User: The target is a YwbE family protein: MSLEARAGTEPKRSGTEAEAIGSRRSMDGKNRKDIKPGMKVEIILKRDQKTGKLTEGVVKEILTNSSFHPHGIKVRLADGQVGRVARIVG

The starting nanobody, numbered sequentially, is: QVQLQESGGGLVQAGGSLRLSCAASGRTSYIEYMGWFRQAPGKEREFVAAIGVPDGFPKYVDSVKGRFTISRDNSKNTVYLEMNSLKPEDTAVYYCGAEVELGDGSGEGYDTMYWGQGTQVTVSS

Expert: All structures and binding outcomes here are computed, not measured.

User: The first step is F57H in CDR2, where F57 hydrogen-bonds to target H71 through backbone. How does it alter the interaction?

Expert: The predicted interaction is essentially unaltered. H57 has no lasting contact, and binder E32 loses its salt bridge to target K74. New contacts from binder D111 and M113 to target T64 and S66 may compensate. The start remains the current lead.

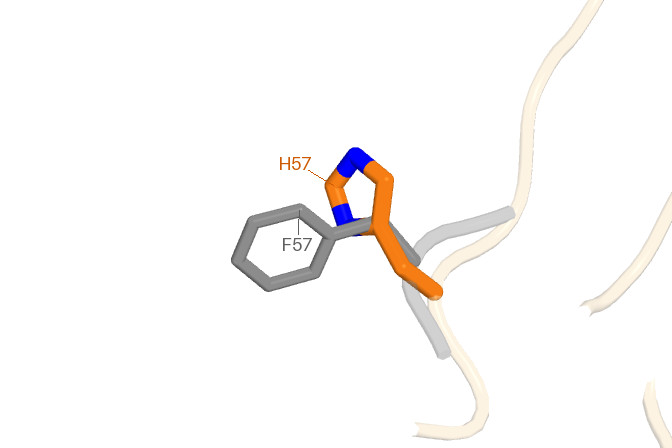
F57H, with old side chains gray, new ones orange and target residues, when close enough to draw, blue. Throughout, dashed lines are the polar contacts of just the one model drawn; the text goes by what most predictions agree on, which may be fewer bonds.

User: Y33R in CDR1 comes with G109Y in CDR3. Y33 rests against target H69, H71 and R84; G109 makes a backbone hydrogen bond with target K74. What is the expected outcome?

Expert: Binding is likely impaired, with no reliable placement on the target. Arginine might repel target R84, or tyrosine might crowd the loop. Neither is kept.

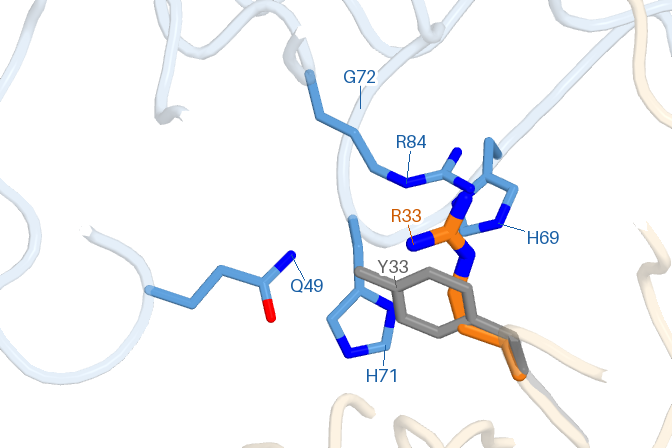
Y33R overlaid on the earlier pose, near target Q49, H69, H71 and R84.

User: Do G52A in CDR2 and E101Y in CDR3 compromise binding? The original residues only graze target H71 and K74, respectively.

Expert: Yes, predicted binding is compromised, and the docking becomes uncertain. Such faint contacts don't explain it. Both are dropped.

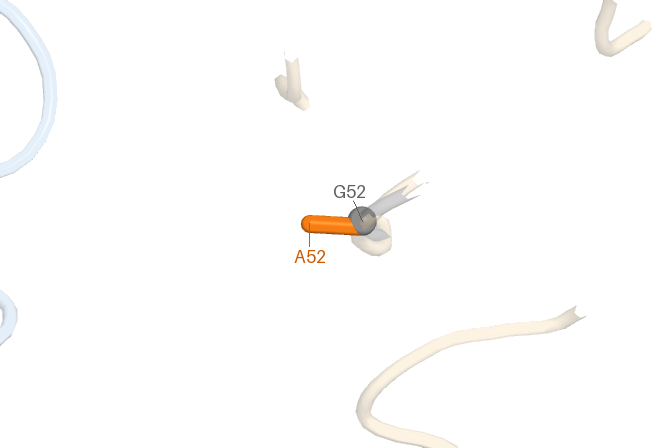
G52A overlaid on the earlier pose.

User: CDR3's G107 and G109 both make backbone hydrogen bonds with target K74. What do G107D and G109Y do to affinity?

Expert: They reduce predicted affinity, leaving no dependable binding geometry. Glycine permits backbone angles that other residues resist, which this loop may need. Both glycines stay.

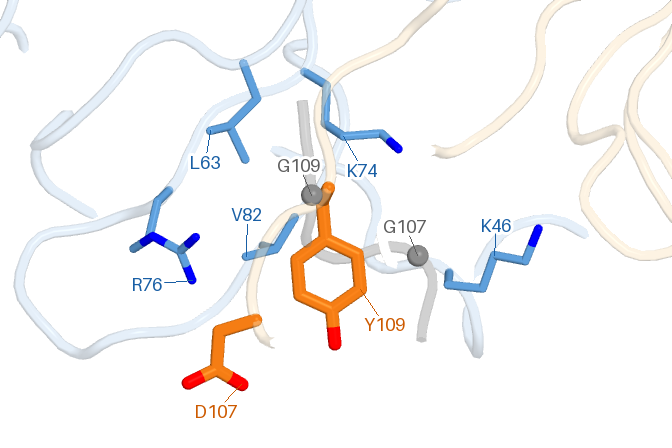
G107D and G109Y near target K46, L63, K74, R76 and V82.

User: Do I51K in CDR2 and Y110V in CDR3 make a weaker binder? I51 brushes target H71; Y110 lies against target E61 and L63, hydrogen-bonding to E61.

Expert: No, modelled binding is about unchanged. K51 still brushes H71, and V110 retains only L63, suggesting the E61 bond is dispensable. The current lead stands.

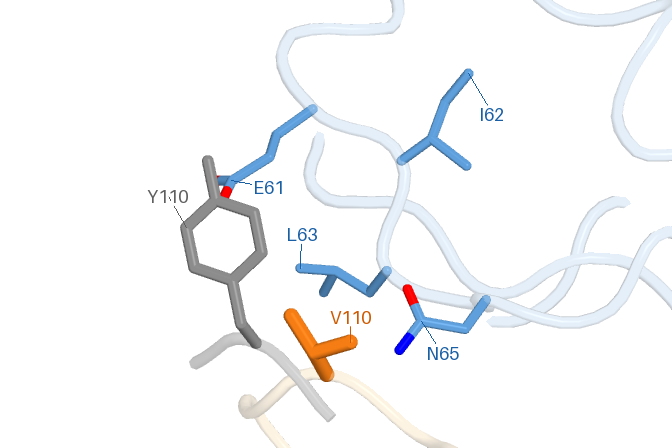
Y110V beside target E61, I62, L63 and N65.

User: Binder E108 touches target V82 and makes a backbone hydrogen bond with target R76. Is E108S a weaker or stronger partner?

Expert: Apparently neither, by prediction. Serine loses V82 but retains the backbone bond, so the side chain seems secondary. It isn't adopted.

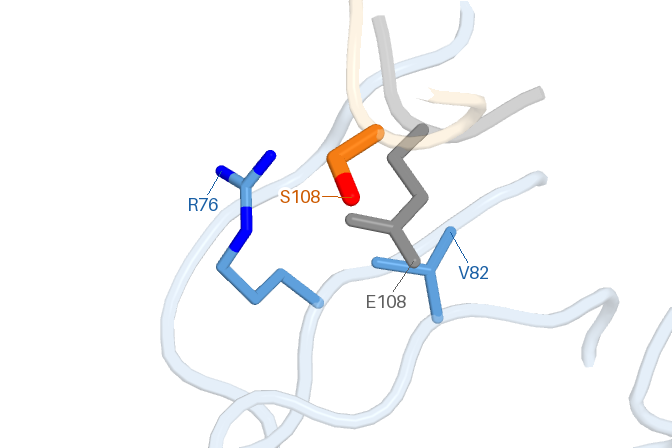
E108S beside target R76 and V82.

User: How do G109S and D111L alter the interaction? G109 bonds to target K74. CDR3's D111 pairs backbone to backbone with target L63 and N65, and forms salt bridges with target K74 and R84.

Expert: The predicted interaction is diminished, with no trustworthy fit. Losing glycine's flexibility or putting leucine between positive charges could be responsible. Both are discarded.

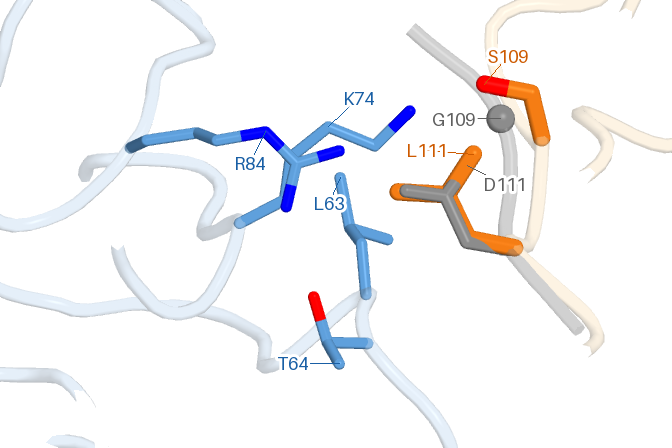
G109S and D111L overlaid on the earlier pose, near target L63, T64, K74 and R84.

User: What is expected from Y110T with D111Y? Y110 contacts target E61 and L63, while D111 holds that backbone pairing and both salt bridges.

Expert: Likely worse binding than the current lead, with the placement unresolved. Since valine is tolerated at 110, the bulky ring at 111 is the likelier cause, though untested alone. Neither carries forward.

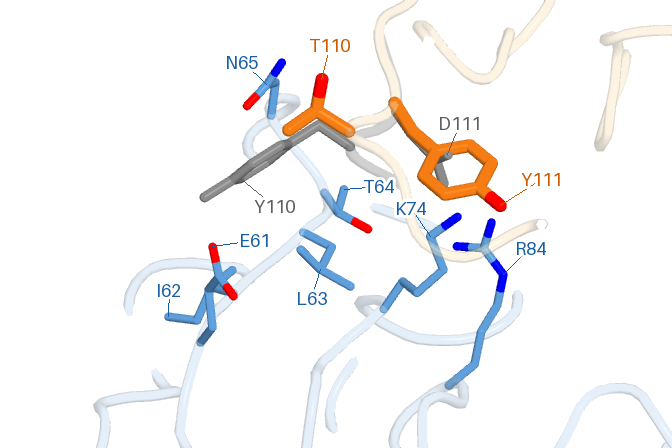
Y110T and D111Y overlaid on the earlier pose, near target E61, L63, K74 and R84.

User: Do E108Y and D111Q compromise binding? E108 contacts target R76 and V82; D111 bridges target K74 and R84.

Expert: No, predicted binding is intact, at about the same level. Y108 preserves both contacts. Q111 loses the salt bridges but keeps the backbone pairing and nestles against target L63, T64 and K74, while binder G109 loses its K74 bond. A flexible polar residue may suffice at 111. The current lead stays.

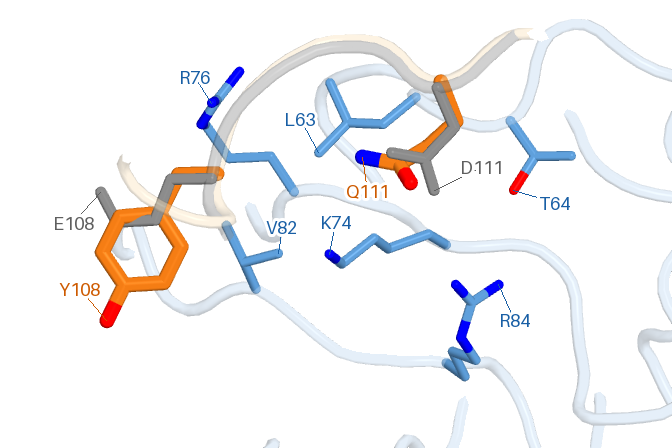
E108Y and D111Q near target L63, T64, K74, R76, V82 and R84.

User: CDR3's E99 hydrogen-bonds to target H69 and forms a salt bridge with target R84. What does E99L do to affinity?

Expert: It leaves predicted affinity roughly alone. Leucine leans on H69. Binder E101 takes over D111's salt bridge to target K74, D111 gains target T64, and binder F57 loses its bond to target H71. These exchanges may balance out. It isn't kept.

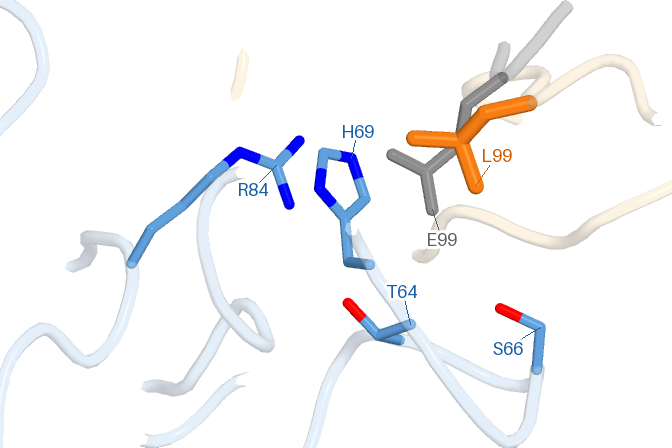
E99L near target T64, S66, H69 and R84.

User: CDR2's D55 just skims target Q49 and K50. Does D55V weaken binding?

Expert: No, computed binding is much the same. Valine skims only Q49, probably too lightly to matter. The start remains the current lead.

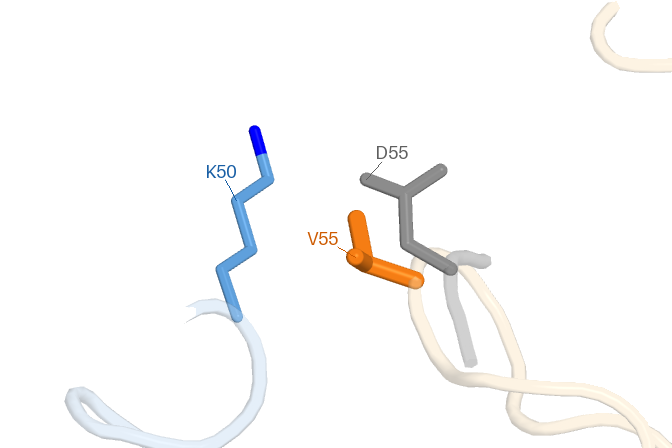
D55V near target K50.

User: In CDR3, G105 has no persistent contact and G109 bonds to target K74. Do G105P and G109P give a weaker or stronger partner?

Expert: Weaker, the predictions suggest, and no convincing complex emerges. Proline restricts the backbone and lacks an amide hydrogen, so either mutation could distort the loop. Both are dropped.

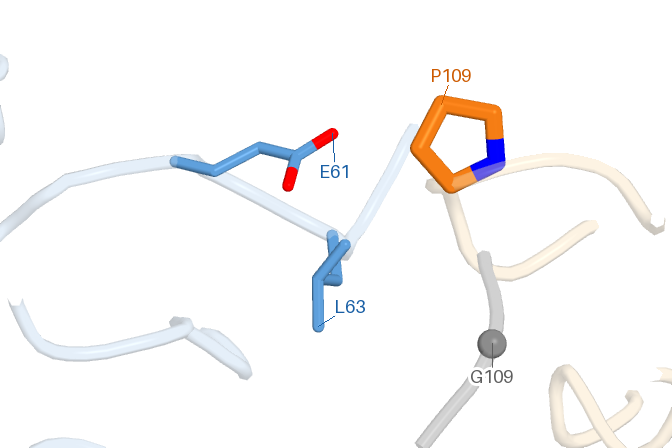
G109P overlaid on the earlier pose, near target E61 and L63.

User: How does G109P with Y110I alter the interaction? The original residues contact target K74, and target E61 and L63, respectively.

Expert: It diminishes the modelled interaction, leaving the orientation in doubt. Isoleucine resembles the tolerated valine, which points toward the proline. Neither is retained.

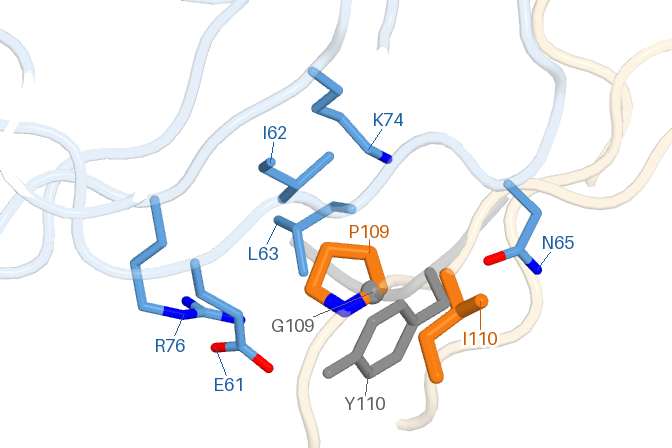
G109P and Y110I overlaid on the earlier pose, near target E61, L63, K74 and R76.

User: What is expected from G107I with T112N in CDR3? G107 has its backbone bond with target K74, and T112 lightly meets target N65.

Expert: Binding is likely impaired, without a well-defined complex. Branched isoleucine may not fit where glycine does, though T112N could contribute. Both are set aside.

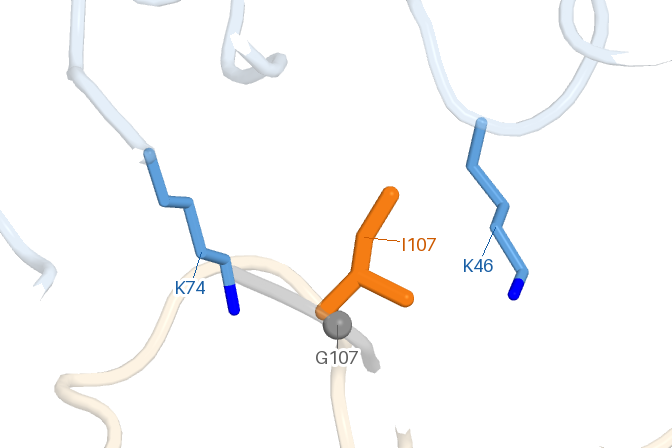
G107I near target K46 and K74.

User: Do P54D and D111E compromise binding? CDR2's P54 has no regular contact; D111 pairs with the backbone of target L63 and N65 and bridges target K74 and R84.

Expert: They don't; they strengthen predicted binding. D54 forms a salt bridge with target K46. E111 keeps the pairing and both bridges, adds a hydrogen bond to target T64, and lies against T64 and K74. Binder E99 loses its bonds to target H69 and R84. Either the added charge pair or glutamate's longer reach could explain the gain. This becomes the current lead.

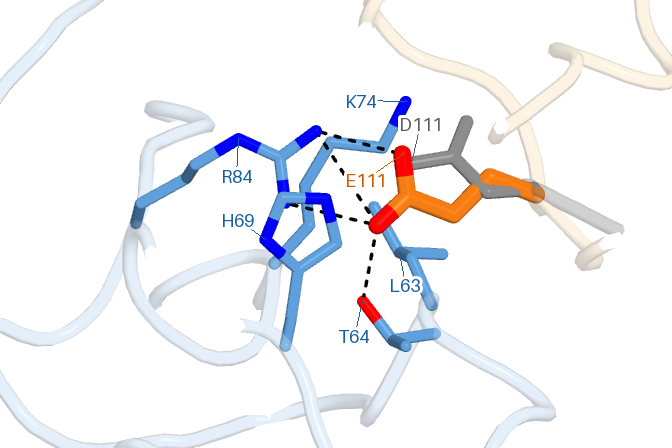
D111E near target L63, T64, H69, K74 and R84.

User: Binder D55 now grazes only target Q49. What does D55S do to affinity?

Expert: It raises predicted affinity. Serine also just grazes Q49, so the contacts don't reveal why. D55S joins the current lead.

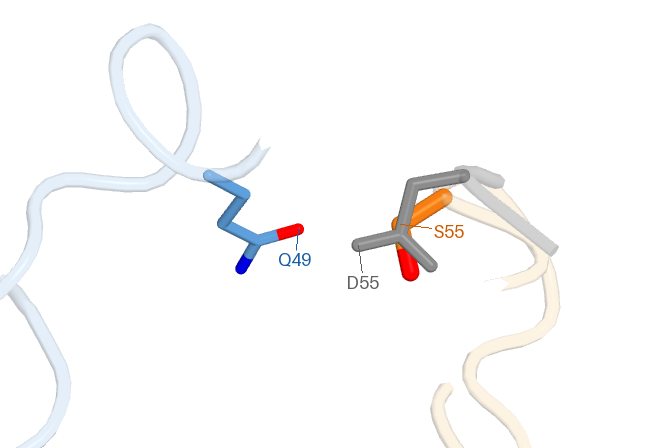
D55S beside target Q49.

User: Do E99T and T112D make a weaker binder? E99 now rests on target H69, and T112 brushes target N65 and S66.

Expert: No, a stronger one in the predictions. T99 both touches and hydrogen-bonds to H69, and D112 hydrogen-bonds to N65. Binder A50 gains target P70, while framework W115 contacts target A5 and bonds to target L3's backbone. The short polar side chains may improve the seating, though their contributions can't be separated. Both enter the current lead.

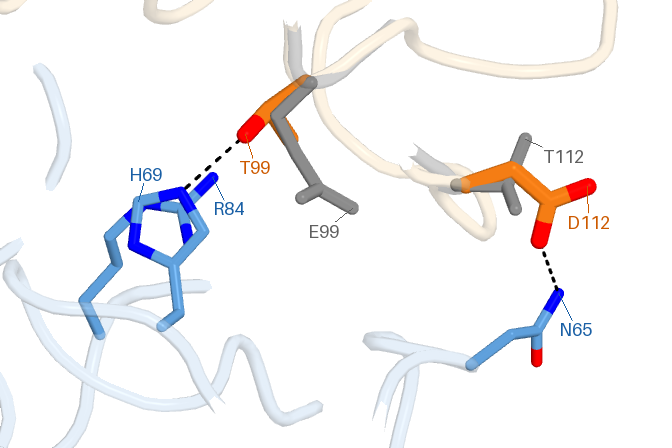
E99T and T112D near target N65, H69 and R84.

User: Do T99D and E111D give a weaker or stronger partner? T99 bonds to target H69; E111 engages target L63, T64, N65, K74 and R84.

Expert: Much weaker, according to the predictions, and the binder shifts position. D99 keeps H69 and gains a salt bridge to R84. D111 retains the backbone pairing and R84, but loses T64 and the K74 bridge. Also lost are hydrogen bonds from binder Y33 to R84 and binder D112 to N65, and binder F37's contact with target A5. Aspartate at 111 is workable in the start, so the trouble may be shorter reach in this setting, or acids competing for R84. Neither is kept.

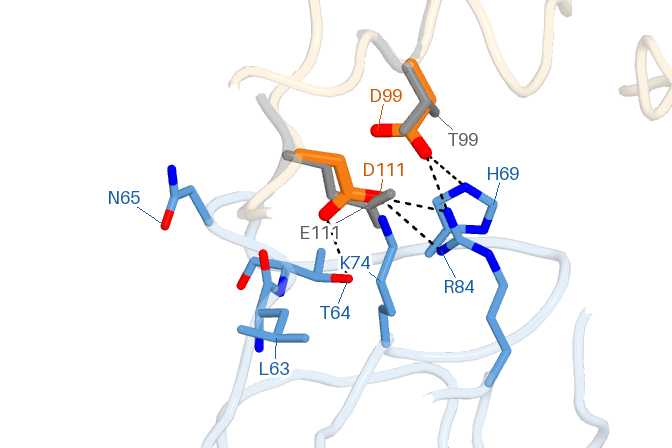
T99D and E111D near target L63, T64, N65, H69, K74 and R84.

User: Which design is best overall?

Expert: The one carrying P54D, D55S, E99T, D111E and T112D, predicted to bind far better than the start, with a confidently modelled interface: QVQLQESGGGLVQAGGSLRLSCAASGRTSYIEYMGWFRQAPGKEREFVAAIGVDSGFPKYVDSVKGRFTISRDNSKNTVYLEMNSLKPEDTAVYYCGATVELGDGSGEGYEDMYWGQGTQVTVSS

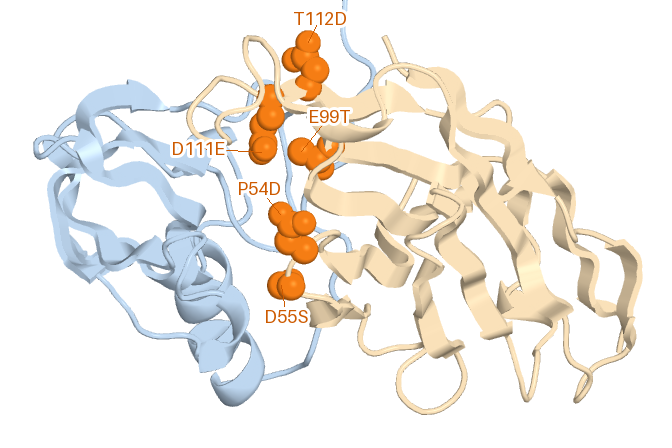
The final complex, target pale blue and binder pale orange, with mutated side chains as orange spheres.

User: What does this target want from a binder?

Expert: The predictions favor a CDR3 whose backbone bonds along target L63, N65, K74 and R76. Glycines at binder 107 and 109 look worth preserving: every variant replacing either fares worse, although each carries a second mutation. Positions 108 and 110 are more forgiving.

The favored design meets target K74 and R84 with acidic E32 and E111, and target K46 with D54. It has small polar residues at 55, 99 and 112, facing target Q49, H69 and N65. Its aromatic Y33, F37 and F47 cover the target's F68 to H71 loop, while framework W115 and E44 engage target L3, A5 and R6.

The predictions argue against large hydrophobic residues at binder 111, prolines in the glycine-rich loop, and aspartates at 99 and 111 together. The pairs Y33R with G109Y and G52A with E101Y are also best avoided.